# Minibinder variants against a MmcQ/YjbR family protein

The target is a MmcQ/YjbR family DNA-binding protein from Maricaulaceae.

Target sequence: MHKDLPELIAYALTLPEASEHHPWGDIAIKVGGKKTFVFMSGGRSGTGCAITAKLPESGQAVLSVHEFASPAGYGLGKSGWVYACFEEGEDAPVELLKGWIDESWRAIAPKALVKAFSAGVQPR

Starting binder: GEEEEARRLLRLLKRALRRVKDREAFEKIRRYVREAKNVSGDDKMMFLAFVAQELEKAGLLSPELKELVENIDEAEADIIFEELEEFVEKRQ

This is the structural model for those sequences.
């Protein structure tokens, strides 16, 4: 497992109603046990740090500024999903990617949950 | 049109699926197809992407099939998954 991947997974799981799922080897973090808001994996090599997140707010800027970012494959880019992969031995920009995780969660979580979280109320 | 493209995509998907020999890979695809009927929006498109990814890992995602997957919309994906469910359930 790429050295930065565990920190990203742990971060995603701090978000309200987040849970970890393994659709046959990859990592999907879902909100409310139903809707996936971020995918993570070892990438094509199996040893990298790959992340796919929905970025309706920052995605166009991210795609224009960061060479490592591309529209998610198989048509998901049309829905605002963005992909990045960092090789074994390459540092992932963890703080930037936590921002991707935050934006994706806000885009996909139920509106009431987002509103409660923004007001500082944490689900028990 | 859109209906014509969805039918072509379905034919190519079925052809590729018949060639999947790895039982574990096919069971992943069958599960994705089953789960896709219970979701909408991005999650349904994501299950289509998962099916395409498994076919690509198996060397069964032709350039034409990949292009059709990349250009399908949610309404077409609904049609595809309705037809695929019957297809994958019949296979042992």
């Amino acid at each position: 497992m790429h050295k930065d991947l565990p920190e990203l997974i742990a971060y995603a799981l701090t978000l309200p109603e987040a849970s970890e799922h393994h659709p046959w080897g990859d990592i999907a973090i879902k909100v409310g046990g139903k809707k996936t808001f971020v995918f993570m994996s070892g990438g094509r090599s199996g040893t990298g740090c790959a992340i796919t997140a929905k970025l309706p707010e920052s995605g166009q800027a991210v795609l224009s500024v960061h060479e490592f970012a591309s529209p998610a494959g198989y048509g998901l880019g049309k829905s605002g999903w963005v992909y990045a992969c960092f090789e074994e031995g390459e540092d992932a920009p963890v703080e930037l990617l936590k921002g991707w995780i935050d934006e994706s969660w806000r885009a996909i979580a139920p509106k009431a949950l987002v509103k409660a979280f923004s007001a500082g109320v944490q689900p028990r | 049109g859109e209906e014509e493209e969805a039918r072509r995509l379905l034919r190519l998907l079925k052809r590729a699926l018949r060639r999947v020999k790895d039982r574990e890979a096919f069971e992943k695809i069958r599960r994705y197809v089953r789960e896709a009927k219970n979701v909408s929006g991005d999650d349904k498109m994501m299950f289509l992407a998962f099916v395409a990814q498994e076919l690509e890992k198996a060397g069964l995602l032709s350039p034409e099939l990949k292009e059709l997957v990349e250009n399908i919309d949610e309404a077409e994906a609904d049609i595809i998954f309705e037809e695929l469910e019957e297809f994958v359930e019949k296979r042992q």

All structures and binding effects described here are computed predictions, not measurements.

## Helix 3 and its neighbours

The first variant puts alanine in place of the binder's Leu9 and glutamate in place of Gln53. It is superior by the score to the starting design and becomes the baseline. Position 9, on helix 1, has no lasting contact with the target in either form, while position 53, on helix 3, rests against target Tyr74 both before and after. These contacts do not explain the gain, and neither mutation can be credited alone.

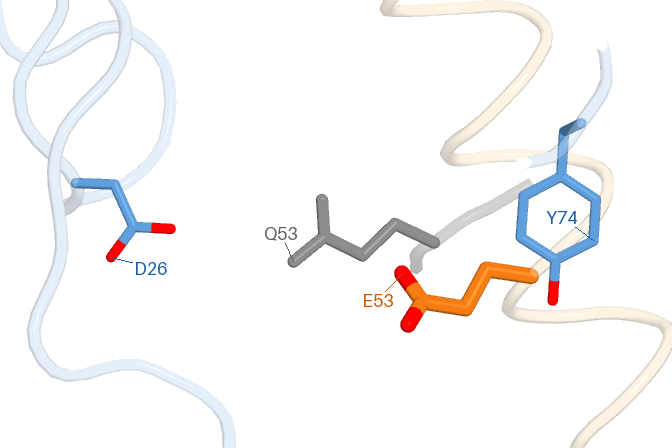
Glutamate (orange) in place of binder Gln53 (gray), with target Asp26 and Tyr74 in blue. These views use one predicted model apiece and draw its polar contacts as dashes; the text follows the consensus of the predictions, so the two can differ.

With valine in place of Met46 and tryptophan in place of Phe50, the binder is far inferior by the score. In the baseline, Met46 lies against target Phe39 and Leu76, and Phe50 against target Trp24. The variant cannot be placed reliably on the target. Valine may be too short for this hydrophobic patch, or tryptophan too bulky, and neither is kept.

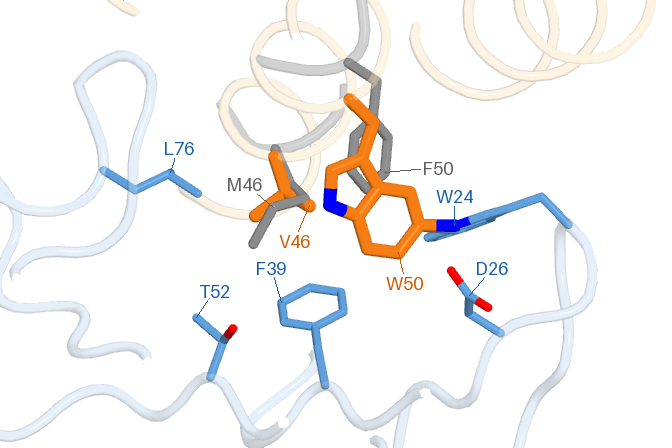
Valine in place of Met46 and tryptophan in place of Phe50, with target Trp24, Phe39 and Leu76.

Phenylalanine in place of binder Tyr32, together with glutamate in place of Leu61, is inferior by the score, so the baseline stands. The ring at position 32 still meets target Trp24 without its hydroxyl, but Glu61, in a loop, only grazes target Tyr74, where leucine packed. Binder Glu53 also leaves Tyr74, while Val69 reaches it and Glu56 pairs with target Arg44. Putting a charge beside the tyrosine ring may be the cost, though the mutations are not separated.

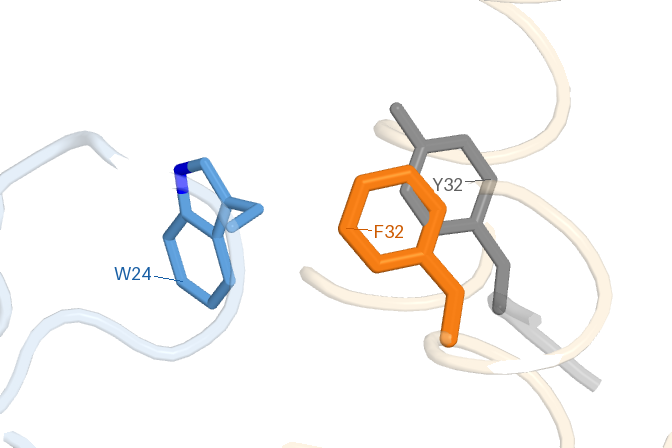
Phenylalanine in place of Tyr32, beside target Trp24.

Serine in place of binder Asp42 proves far inferior by the score and is dropped. The aspartate forms a salt bridge with target Lys54 and both hydrogen-bonds to and lies against target Trp81. With serine, no dependable binding arrangement emerges. A shorter, neutral side chain cannot supply the ion pair, which suggests that Asp42 anchors this end of helix 3.

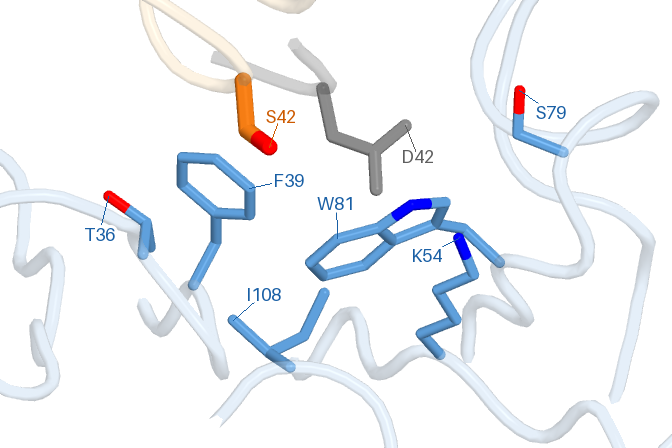
Serine in place of Asp42, with target residues including Lys54 and Trp81.

## Around target Tyr74

Isoleucine in place of binder Leu61 is about level with the baseline by the score, and leucine stays. The isoleucine only brushes target Tyr74, while binder Val69 comes into contact with that ring. Close packing from position 61 therefore seems dispensable, at least when the residue remains aliphatic.

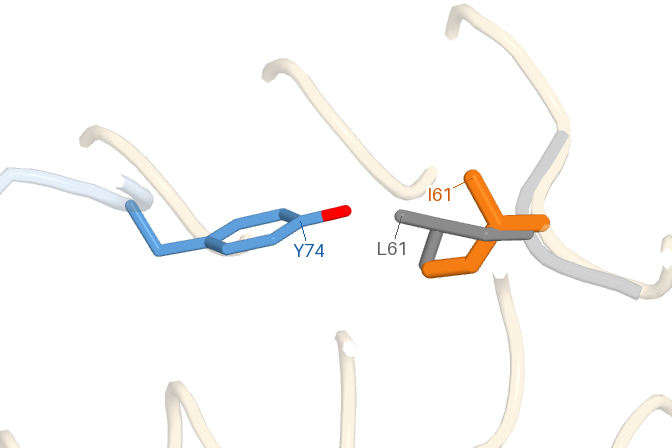
Isoleucine in place of Leu61 near target Tyr74, with the old binder laid onto the new pose.

A variant with glycine in place of binder Ala49 is inferior by the score and is set aside. The alanine methyl group sits against target Tyr74 and Leu76, and without it the binder's placement becomes uncertain. Glycine removes hydrophobic surface and also tends to loosen helices, so either effect could be responsible.

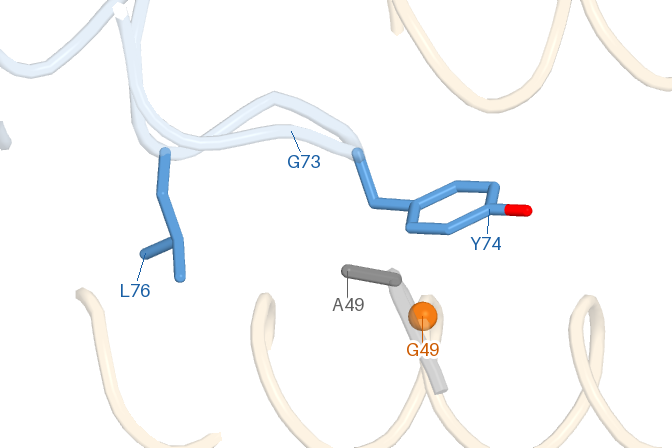
Glycine in place of Ala49, with target Gly73, Tyr74 and Leu76.

Histidine in place of binder Glu56 is superior by the score and joins the baseline. Glu56 leans on target Tyr74 and hydrogen-bonds to it, whereas histidine only skims Tyr74 and target Arg44. The benefit may be indirect: binder Glu53 now forms a salt bridge with Arg44 and takes over the hydrogen bond to Tyr74, and binder Glu70 gains a backbone hydrogen bond with target Lys78. Removing a neighbouring negative charge plausibly lets Glu53 settle into a better position.

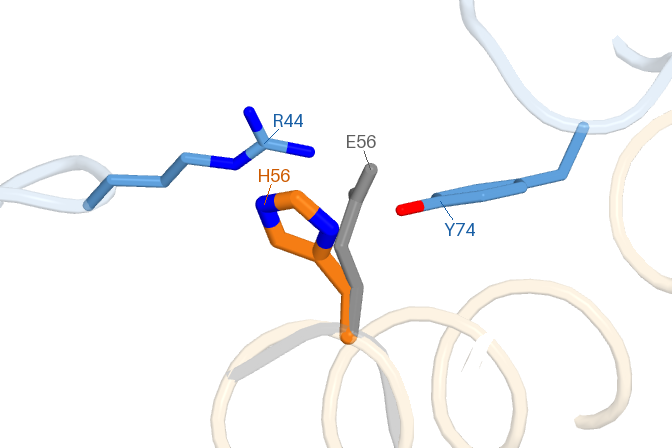
Histidine in place of Glu56 near target Arg44 and Tyr74, with the old binder overlaid on the new pose.

## Helices 2 and 3 and the loop at Leu61

Glycine in place of binder Ala36 comes with methionine in place of Phe47. By the score the pair is superior, and both are carried forward. Position 36 makes no persistent target contact either way, but Met47 reaches target Trp24, which Phe47 does not. Binder Phe50 also gains contact with Trp24, Met45 meets target Leu76, and Glu35 forms a salt bridge with target Lys30. The flexible methionine may help the helices seat themselves, although its share cannot be separated from the glycine's.

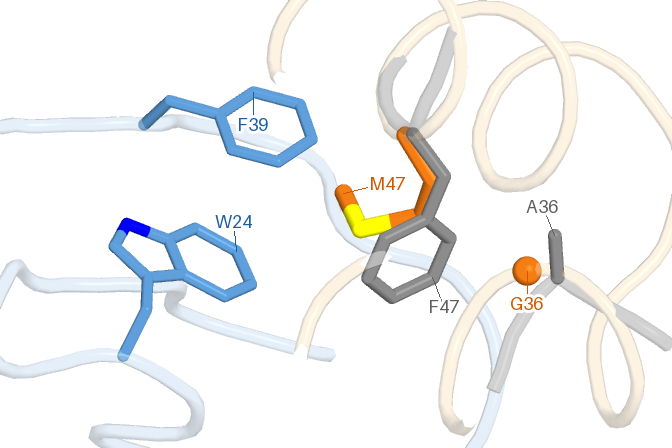
Methionine in place of Phe47 and glycine in place of Ala36, with target Trp24 and Phe39.

Glutamine in place of Asp43 leaves the binder far inferior by the score, so aspartate remains. Asp43 hydrogen-bonds to both the backbone and the side chain of target Thr36. Glutamine keeps the backbone bond and adds contact with target Lys35, but loses the side-chain bond. Packing changes too: binder Met47 and Phe50 yield target Trp24 to Glu27 and Lys28, and Met45 yields target Leu76 to Ala49. A short carboxylate appears to fit Thr36 better than a longer, neutral amide.

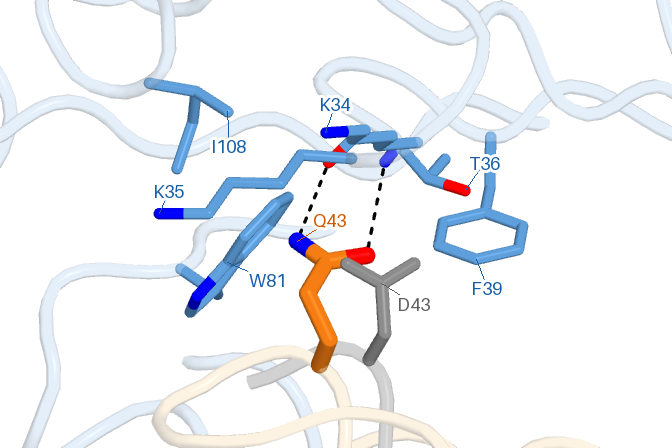
Glutamine in place of Asp43, with target residues including Lys35, Thr36 and Trp81.

The variant carrying isoleucine in place of binder Glu53 and tyrosine in place of Leu61 is far inferior by the score and is discarded. Both new residues touch target Tyr74, and Ile53 also reaches target Trp24, but isoleucine cannot reproduce the salt bridge to target Arg44 or the hydrogen bond to Tyr74. The binder shifts, forming new contacts but losing those of Tyr32 with Trp24 and Glu35 with target Lys30, along with the hydrogen bond from Asp42 to target Trp81. The polar bonds of Glu53 may hold the binder in register, though the larger residue at 61 could also displace it.

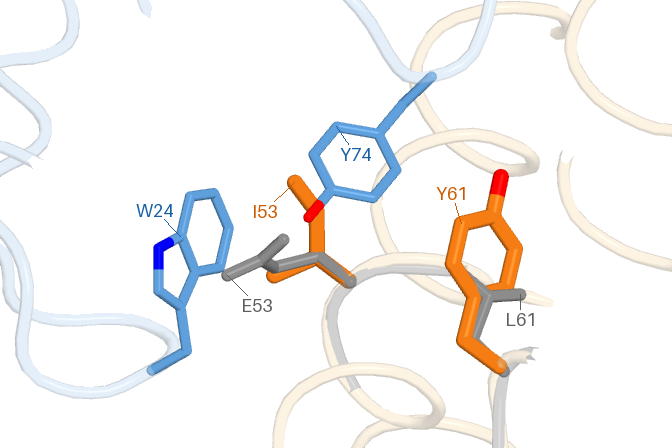
Isoleucine in place of Glu53 and tyrosine in place of Leu61 near target Trp24 and Tyr74, with the old binder laid onto the new pose.

Arginine in place of binder Lys28, combined with glutamine in place of Asp43, is far inferior by the score, and the baseline is unchanged. Arg28 lies against target Trp24, where the lysine has no stable contact in this baseline. Gln43 again loses the bond to the side chain of target Thr36, and binder Met45 and Met47 again lose their packing. Since glutamine alone causes a large loss, it is the likely cause here, and arginine does not rescue it.

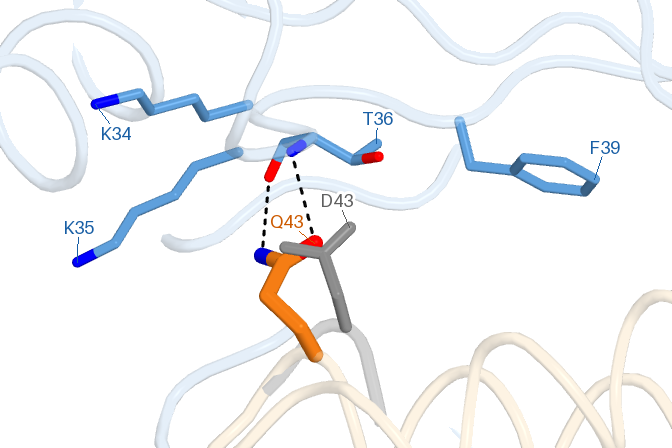
Glutamine in place of Asp43, with target Lys34, Lys35, Thr36 and Phe39.

Phenylalanine in place of binder Arg31, on helix 2, is superior by the score and enters the baseline. Arginine hardly reaches target Pro23 and Trp24, whereas phenylalanine settles against both. Proline and tryptophan offer nonpolar faces that suit an aromatic ring, a likely source of the gain. Elsewhere, binder Lys28 meets Trp24 and Glu70 regains its backbone bond with target Lys78, while Met47 and Phe50 leave Trp24 and Met45 eases away from target Leu76.

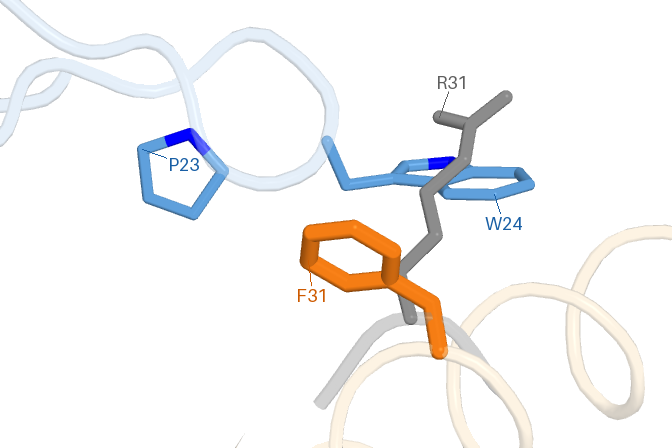
Phenylalanine in place of Arg31, with target Pro23 and Trp24.

## The flanking helices 4 and 2

Alanine in place of binder Asn71, on helix 4, is roughly equivalent by the score and is not adopted. Asparagine hydrogen-bonds to target Lys78, which alanine scarcely reaches. This bond seems to add little, perhaps because water can satisfy the lysine equally well.

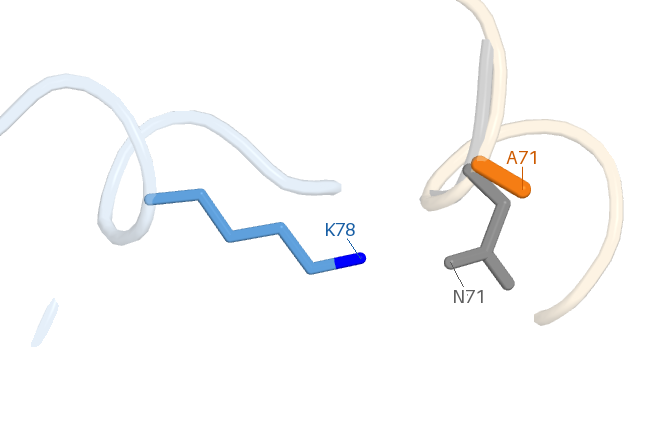
Alanine in place of Asn71, beside target Lys78.

With leucine in place of Lys28 and threonine in place of Glu35, the binder is far inferior by the score, and neither mutation is kept. Lys28 lies along target Trp24, but leucine makes only glancing contact. Glu35 no longer has a steady partner in this baseline, and threonine merely brushes Trp24. Poorer packing or threonine's low helix propensity may contribute, but these small contact changes do not explain so large a loss.

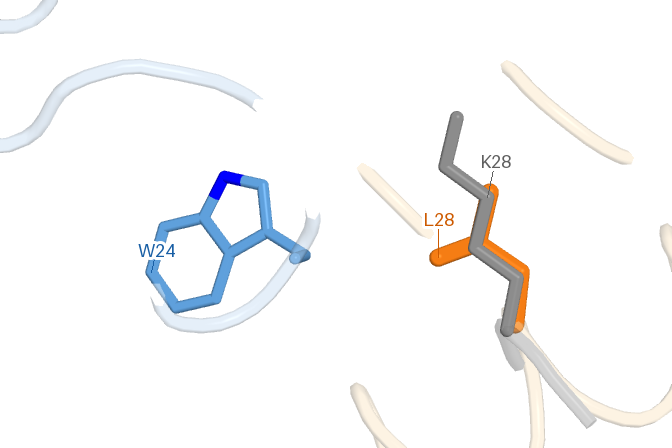
Leucine in place of Lys28, beside target Trp24.

## Target Trp81, Leu76 and the Trp24 loop

Tryptophan in place of binder Asp42, alongside lysine in place of Phe50, is far inferior by the score and is dropped. Trp42 spreads over target Lys54, Leu76, Ser79 and Trp81 but gives up the aspartate's salt bridge and hydrogen bond. Lys50 trades packing against target Phe39 for a salt bridge with target Asp26, and binder Glu70 loses its backbone bond with target Lys78. As with serine, the result fits a need for a carboxylate at 42, although losing the ring at 50 may matter too.

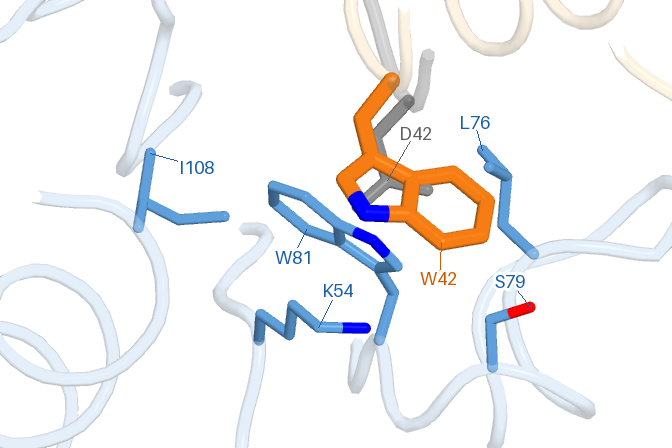
Tryptophan in place of Asp42, with target Lys54, Leu76, Ser79 and Trp81.

Glycine in place of binder Met45 is inferior by the score, so methionine stays. Both residues make only marginal contact with target Leu76, so the contacts offer no explanation. As at position 49, glycine may destabilize helix 3.

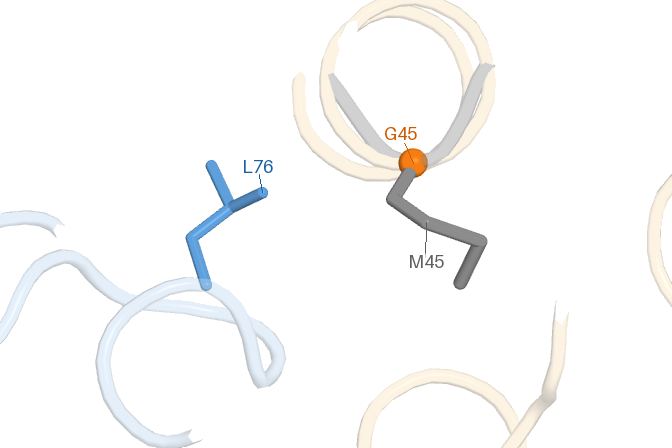
Glycine in place of Met45, near target Leu76.

Leucine in place of binder Phe31 comes out about even by the score, and the baseline keeps phenylalanine. Leucine holds target Trp24 but not Pro23, while binder Glu35 moves against both. Binder Met45 regains target Leu76, Lys28 leaves Trp24, and Glu70 loses its backbone bond with target Lys78. Position 31 thus appears to benefit from hydrophobic bulk, whether aromatic or not.

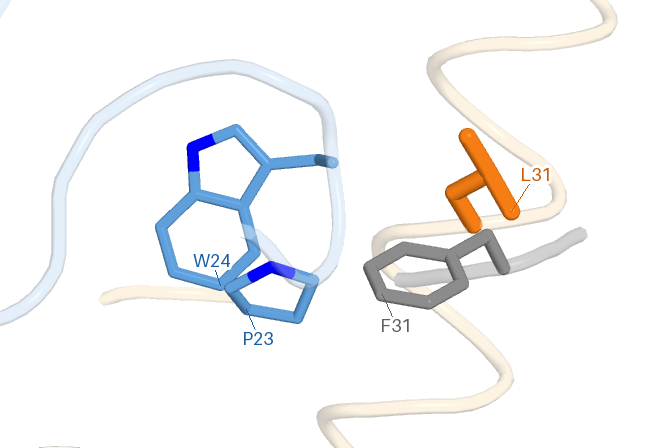
Leucine in place of Phe31, with target Pro23 and Trp24.

## The whole interface

The best design is far superior by the score to the starting binder, and its interface is predicted with confidence. It carries alanine in place of Leu9, phenylalanine in place of Arg31, glycine in place of Ala36, methionine in place of Phe47, glutamate in place of Gln53 and histidine in place of Glu56.

Final binder: GEEEEARRALRLLKRALRRVKDREAFEKIRFYVREGKNVSGDDKMMMLAFVAEELHKAGLLSPELKELVENIDEAEADIIFEELEEFVEKRQ

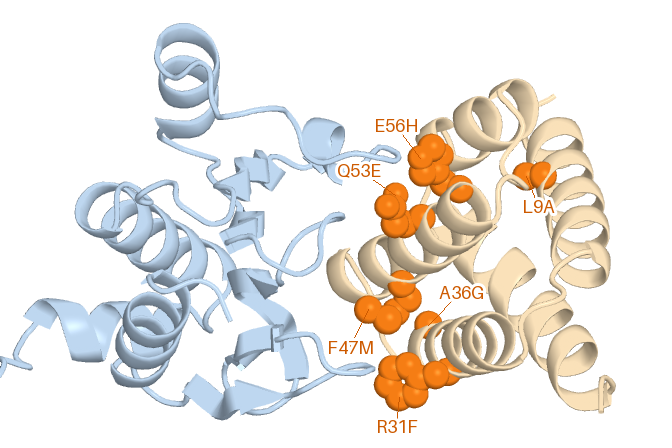
The final complex, with the target pale blue, the binder pale orange and the side chains that differ from the start as orange spheres.

The predictions favor a binder whose helix 3 has acidic residues on either side of a hydrophobic middle. The clearest preferences are for Asp42, facing target Lys54 and Trp81, and Asp43, facing target Thr36. In the middle, Ala49 fits against target Tyr74 and Leu76, Met46 against target Leu76 and Trp81, and Phe50 against target Phe39. Beyond them, Glu53 links target Arg44 and Tyr74, with histidine favored over another glutamate at 56. The evidence for positions 46, 50 and 53 comes only from paired mutations.

On helix 2, the predictions favor a hydrophobic residue at 31, either phenylalanine or leucine, against target Trp24, with Lys28 and Tyr32 nearby. Binder position 61 accepts leucine or isoleucine, and Asn71 can give up its hydrogen bond at little predicted cost.

The predictions disfavor replacing either anchoring aspartate, putting glycine at 45 or 49, and combining leucine at 28 with threonine at 35. Variants that trade the salt bridge at 42 or 53 for extra nonpolar contact are also predicted to bind much less well.